# A nanobody against a PqqD family protein

A leucine on a short loop is the landmark of this site on the target, a PqqD family protein from a Deltaproteobacteria bacterium. The starting nanobody surrounds it with side chains from CDR1 and CDR2, while CDR3 lies along a neighbouring strand.

Target sequence: MRDPPERRNPVKQECERFSPDTIVQATPGKTFSAVEDEVVILDLEKGTYFALDEVGRFVWERLQAPKGVEELEAAILETYEVEPDVCRNDLLELLADLDRQGLIEIVE

Starting nanobody: QVQLVESGGGLVQPGGRLRLSCAASGFTLPILLMQWYRQSPGTERELVAAITIEAGTTDYGDSVKGRFTISRDNAKTTVYLEMNSLKPEDTATYYCSALTLEGRYWGRGTQVTVSS

Computed backbone of the complex, before any changes:
């Protein structure tokens, strides 16, 4: 009787679209809910979700307004104990993943 | 154990109204979303209404917009479907579902029959 929910899978990708000066934001009108330290972005029609861990939630919450990639990186480094190169690579991977899912957009 | 129990179905004349309830119990994880689906014999299961449990954000199938209203109680363990201006094509088994991080759960359904 139970169907498993859709979950985000790690993907490898090229981060060609995102430079430090790129401005991104969450696609307007997405419904999401906080669950402990995470956030789930809900598809009410399909009854599925896309989940983000604590750092992903931190980024998602800031993307409710347009933010620069460099700005996001700096905010993560100020909040979490992580190496700058790891932070940059992980952030670019997250943004590419969200972009592929239609959950963010680049603001020109 | 997880349970979703629908109630409130029955026989009603066209233009009538009914209120369905779905009581959730036994969940160890937060329920994110509850939905009503319906299905007639020989058809695919159709979304009727959805509500996010914390925020109360709603969505409706096109065929029921303006006639049906989904809501939840203050304890957020029961959802309701208020069904107004019922038509014969609303005849179906109505199923409740709940979405958690462990998966989606279904109730056994309650029959709604709209006939003169």
């Amino acid at each position: 009787m139970r169907d498993p929910p859709e979950r985000r899978n790690p993907v490898k990708q090229e981060c060609e679209r995102f430079s430090p000066d790129t401005i991104v934001q969450a696609t307007p009108g997405k419904t999401f809910s906080a669950v402990e330290d995470e956030v789930v972005i809900l598809d009410l029609e399909k009854g599925t979700y896309f989940a983000l861990d604590e750092v992903g939630r931190f980024v998602w919450e800031r993307l409710q307004a347009p933010k620069g990639v460099e700005e996001l990186e700096a905010a993560i480094l100020e909040t979490y104990e992580v190496e700058p190169d790891v932070c940059r690579n992980d952030l670019l991977e997250l943004l590419a993943d969200l972009d592929r899912q239609g959950l963010i957009e680049i603001v020109e | 154990q997880v349970q979703l129990v629908e109630s409130g179905g029955g026989l009603v004349q066209p233009g009538g109204r009914l209120r369905l309830s779905c009581a959730a119990s036994g969940f160890t994880l937060p329920i994110l979303l509850m939905q009503w689906y319906r299905q007639s014999p020989g058809t695919e299961r159709e979304l009727v209404a959805a509500i996010t449990i914390e925020a109360g954000t709603t969505d409706y199938g096109d065929s029921v917009k303006g006639r049906f209203t989904i809501s939840r109680d203050n304890a957020k363990t029961t959802v309701y479907l208020e069904m107004n201006s019922l038509k014969p094509e609303d005849t179906a088994t109505y199923y409740c579902s709940a979405l958690t991080l462990e998966g989606r759960y279904w109730g056994r359904g309650t029959q709604v029959t709209v006939s003169s």

Numbering is sequential along each chain, with no antibody scheme applied. The landmark is target L44, followed in its loop by E45 and K46 and flanked by strands carrying V40, L42 and Y49. Every structure and binding effect described here comes from computation rather than measurement. All substitutions are in the binder, and each variant is compared with the parent, the best design up to that point.

## CDR2 and CDR3 on the target's loop and strands

A50L, in CDR2, is predicted to be harmful. The parent's alanine rests against target L44, whereas the leucine variant cannot be placed reliably on the target, so its contacts are unknown. A larger hydrophobic side chain helps only if there is space to fill, and here there is probably little.

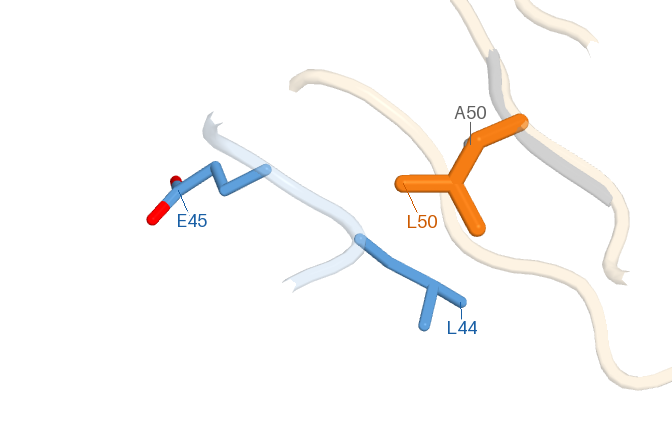
A50L laid onto the parent's pose near target L44 and E45, with the old side chain gray, the new one orange and target residues blue. The close-ups each come from a single predicted structure, whose polar contacts are dashed; the text goes by what most predictions agree on, which may be fewer bonds.

L101I, in CDR3, underperforms in silico. Binder L101 lies against target Y49 and also hydrogen-bonds to it through the backbone; with isoleucine, the binding mode becomes uncertain. Since the two residues are isomers, shape is the likely issue: isoleucine branches right beside the backbone that makes this bond.

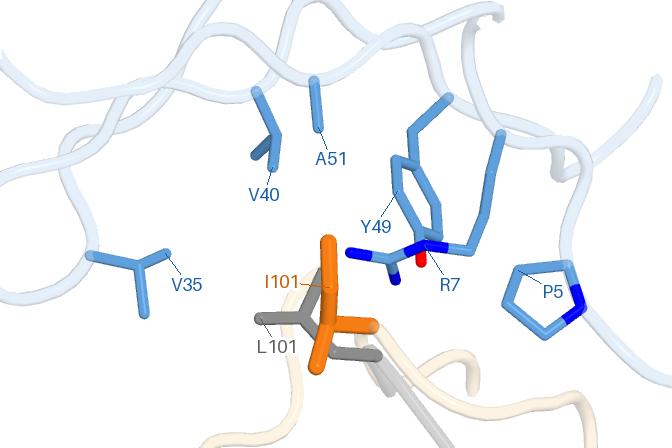
L101I overlaid on the parent's pose, with target V35, V40 and Y49 among the residues drawn.

The predicted effect of T52I, in CDR2, is negative. The threonine contacts target L44, and no dependable complex emerges once it is replaced. Isoleucine keeps the branching but is larger and lacks the hydroxyl, so crowding beside the target's leucine is a plausible cause.

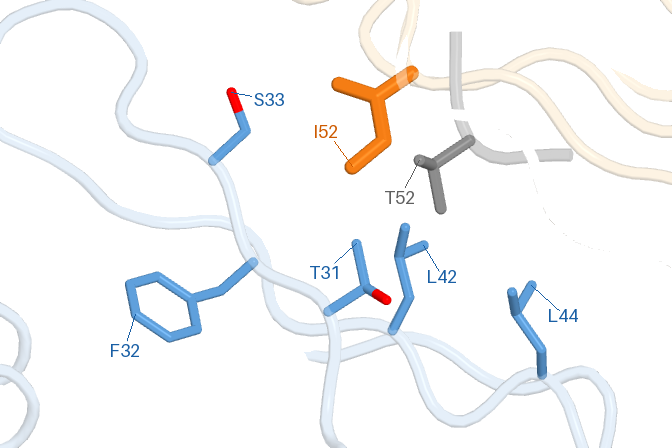
T52I beside target T31, S33, L42 and L44.

L99E+G103I, both in CDR3, is far inferior by the score. In the parent, L99 covers target G47, T48 and Y49, while G103 only grazes target residues R2 to P5. The variant has no trustworthy pose. Burying a carboxylate in place of leucine would be costly, but the glycine is lost too, and the two effects cannot be separated.

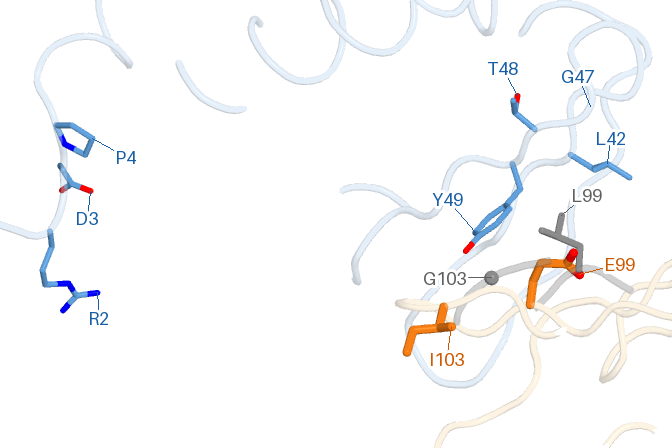
L99E+G103I with target R2 to P4 and G47 to Y49.

## CDR1 across the face of the site

L33I+Q35L, in CDR1, is predicted to be harmful. Binder L33 sits against target L44 and G47, and binder Q35 hydrogen-bonds to the backbone of target L44. The model cannot settle on an arrangement for the variant. A leucine side chain cannot make the glutamine's bond, and isoleucine reshapes the packing next door, so either could be responsible.

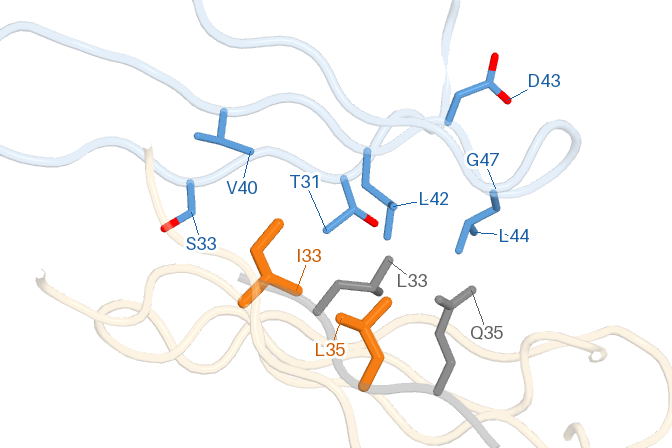
L33I+Q35L near target L42, L44 and G47.

L32P, also in CDR1, is inferior by the score. The leucine meets target V40 and L42, a nonpolar patch well suited to it, while the proline variant is not docked with confidence. Proline has less reach and restricts the backbone, and both properties may matter.

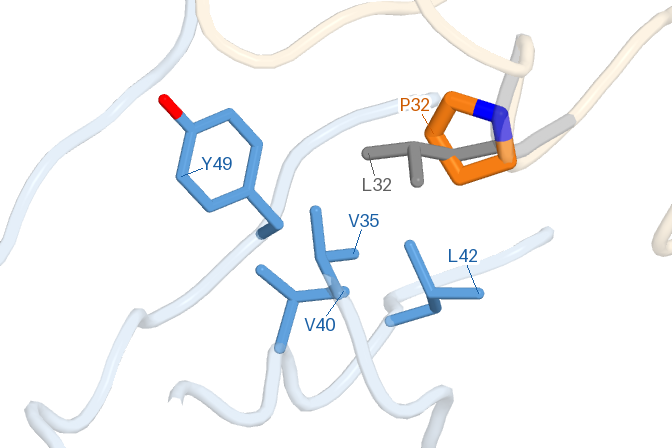
L32P superimposed on the parent's pose, facing target V35, V40, L42 and Y49.

## CDR3 and the target's amino terminus

G103P, in CDR3, is predicted to be harmless, with no real gain either. The glycine's faint contact with target R2 to P5 disappears, and binder R104 now leans on target G47. This peripheral position apparently accepts even a rigid residue, but the parent is kept.

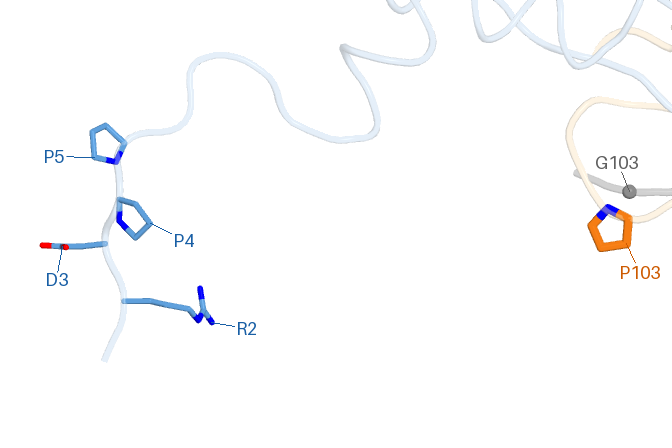
G103P next to target R2, D3, P4 and P5.

R104D+Y105A, further along CDR3, underperforms in silico. In the parent, R104 makes a backbone-to-backbone hydrogen bond with target D3 and another bond to the backbone of target K46. Binder Y105 both touches and hydrogen-bonds to target R2. The variant's placement is unreliable. Losing the aromatic ring could explain this, as could bringing a negative charge near target D3.

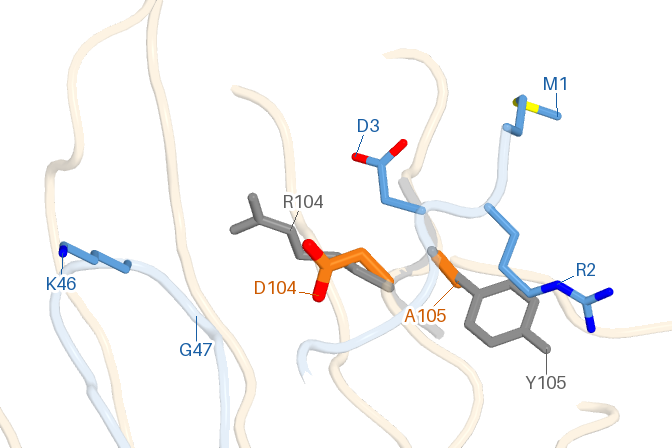
R104D+Y105A laid onto the parent's pose, with target R2, D3, K46 and G47.

## The CDR2 flank beside target L44

L29S+D59I, in CDR1 and CDR2 respectively, outperforms the parent in silico. Position 29 has no persistent target contact as either leucine or serine. At position 59, aspartate contacts target L44, and isoleucine reaches both L44 and E45. A nonpolar side chain should suit the leucine better, and it removes a negative charge near the glutamate. That makes D59I the likelier contributor, although it is not tested alone. Both substitutions are carried forward.

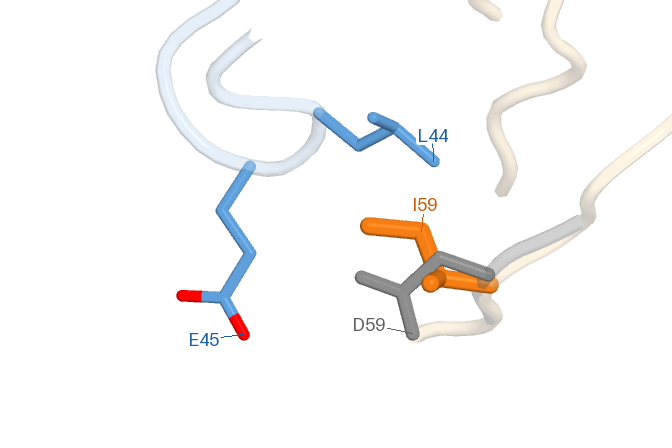
D59I against target L44 and E45.

T57A, in CDR2, is neutral by the score. Threonine and alanine alike only brush target T31 and L44, so trimming the side chain seems to sacrifice little. The parent retains its threonine.

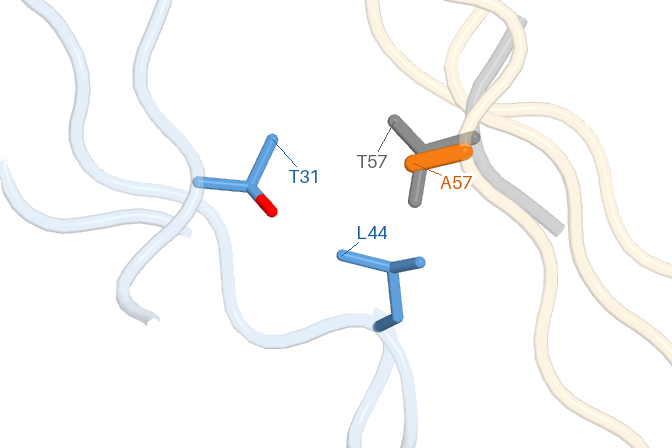
T57A near target T31 and L44.

## The centre of the interface and its CDR1 support

L99W+T100D, in CDR3, has a strongly negative predicted effect. The parent's L99 lies along target G47 to Y49, and its T100 makes only glancing contact with target Y49. No credible pose is found for the variant. Tryptophan may be too large, or the new charge may be unwelcome. Both variants that replace L99 fare very badly, which suggests that leucine fits here, though each carries a second substitution.

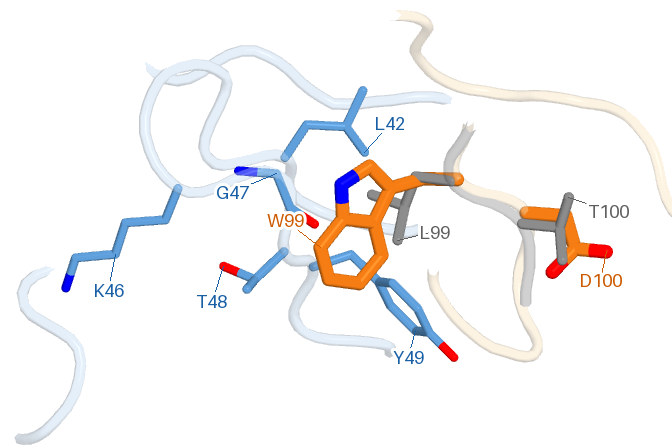
L99W+T100D overlaid on the parent's pose, beside target L42 and K46 to Y49.

L33K, in CDR1, is predicted to be very harmful. The leucine nestles against target L44 and G47, and with lysine the complex is no longer well defined. Target D43 and E45 might seem to invite a positive charge, but the surface this position actually touches offers no charged partner. It appears to need a nonpolar side chain, perhaps specifically leucine given the earlier L33I+Q35L result.

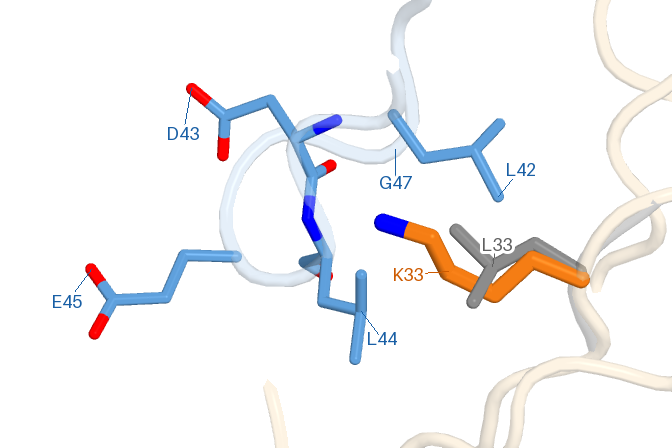
L33K placed in the parent's pose, with target L42 to E45 and G47.

L32K+A50F, spanning CDR1 and CDR2, underperforms by a wide margin in silico. In this parent, L32 rests on target V40 and L42, and A50 just reaches target L44. The variant's position on the target is unresolved. One substitution brings charge to a nonpolar patch and the other adds a ring where leucine already fared poorly, so both are suspect.

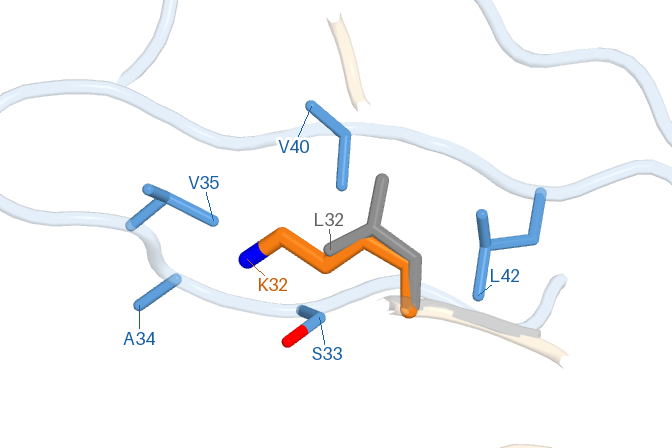
L32K superimposed on the parent's pose, near target S33, V35, V40 and L42.

M34V, in CDR1, is predicted to be helpful. Neither methionine nor valine makes a lasting target contact, but the adjacent binder Q35 gains a hydrogen bond to the backbone of target E45. Position 34 usually points into a nanobody's core, so valine may act indirectly by adjusting the segment that carries L33 and Q35. This variant becomes the parent.

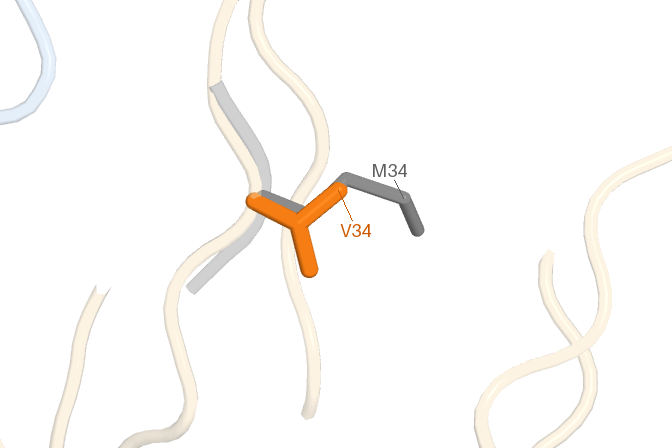
M34V, with no target residue close enough to be drawn.

## CDR2 between target T31 and L44

T52A, in CDR2, is superior by the score. The threonine in this parent contacts target T31, L42 and L44, while alanine keeps only L44. In exchange, binder A50 packs more closely on target L44, and binder T57 gains a hydrogen bond to target T31. Together with T52I, this suggests that a small residue lets the surrounding CDR2 sit closer to the target. One side chain can thus lose contacts while the design as a whole improves. T52A is carried forward.

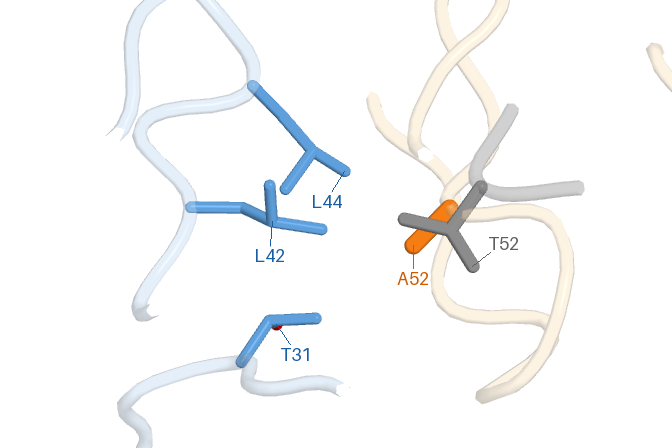
T52A among target T31, L42 and L44.

T57V+R104N, in CDR2 and CDR3, is predicted to be harmless but no better. Valine preserves the threonine's packing against target T31 and L44 but cannot form its hydrogen bond. Binder R104 by now only skims target K46 and G47, and asparagine skims G47 alone. Unless the two effects cancel, neither that bond nor the arginine is essential. The parent stays.

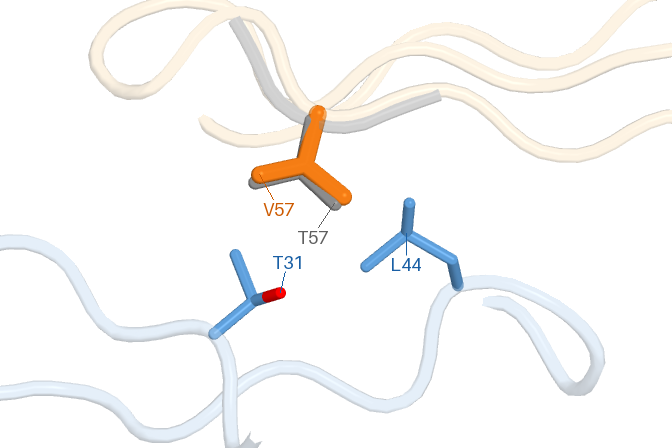
T57V beside target T31 and L44.

E54F+T57N, both in CDR2, performs on a par with the parent in silico. Position 54 has only marginal contact with target S33 as glutamate or phenylalanine, so the ring finds little to cover. Asparagine at 57 still touches target T31 but loses the hydrogen bond and the contact with target L44, and binder A52 also loses its packing on L44. The contacts do not explain why these losses cost so little. Neither substitution is kept.

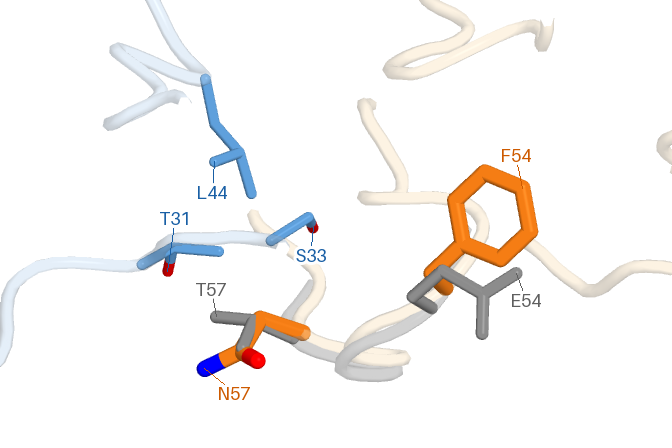
E54F+T57N with target T31, S33 and L44.

A50Y, in CDR2, has a large negative predicted effect. The alanine fits against target L44, whereas the tyrosine variant yields no convincing complex. Leucine, phenylalanine (in a double substitution) and tyrosine all lose to alanine here, consistent with room for little more than a methyl group.

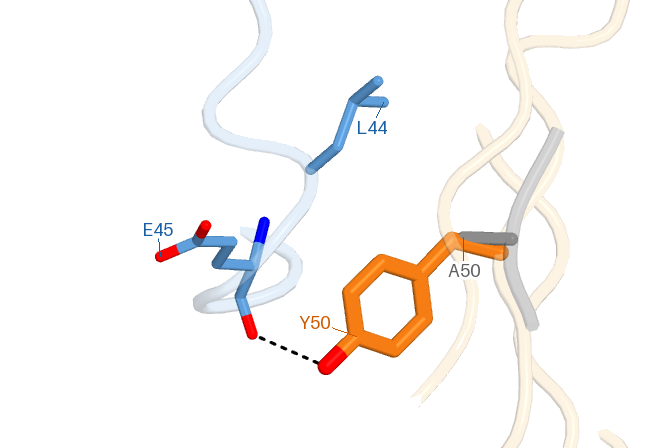
A50Y near target L44 and E45.

## The whole interface

The best design carries L29S+M34V+T52A+D59I. It is far superior to the starting nanobody by the score, and its interface is predicted with confidence.

Final nanobody: QVQLVESGGGLVQPGGRLRLSCAASGFTSPILLVQWYRQSPGTERELVAAIAIEAGTTIYGDSVKGRFTISRDNAKTTVYLEMNSLKPEDTATYYCSALTLEGRYWGRGTQVTVSS

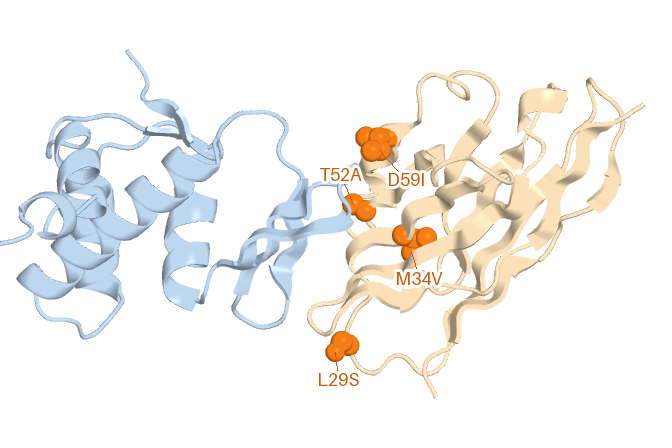
The final complex, with the target pale blue, the binder pale orange and the side chains that differ from the start as orange spheres.

The predictions favor a close, mostly nonpolar enclosure of target L44. On the binder, that means leucine at 33, small residues at 50 and 52, and isoleucine at 59, the last supported only together with L29S. Binder Q35 supplies hydrogen bonds to the backbone of target L44 and E45, and framework L47 rests against target E45. Valine at 34 is favored even though it does not touch the target.

On the target's strands, the predictions favor keeping the binder's leucines: L32 on V40 and L42, L99 along G47 to Y49, and L101 against V35 and Y49, with its backbone hydrogen bond to Y49. Peripheral binder positions 54, 57 and 103 appear tolerant, but the substitutions tried there bring no gain.

The predictions argue against extra bulk at binder positions 50 and 52, lysine at 33, proline at 32 and isoleucine at 101. With the weaker evidence of double substitutions, they also disfavor charge at 32 or 99, a large ring at 99, the loss of Q35 and the combination R104D+Y105A.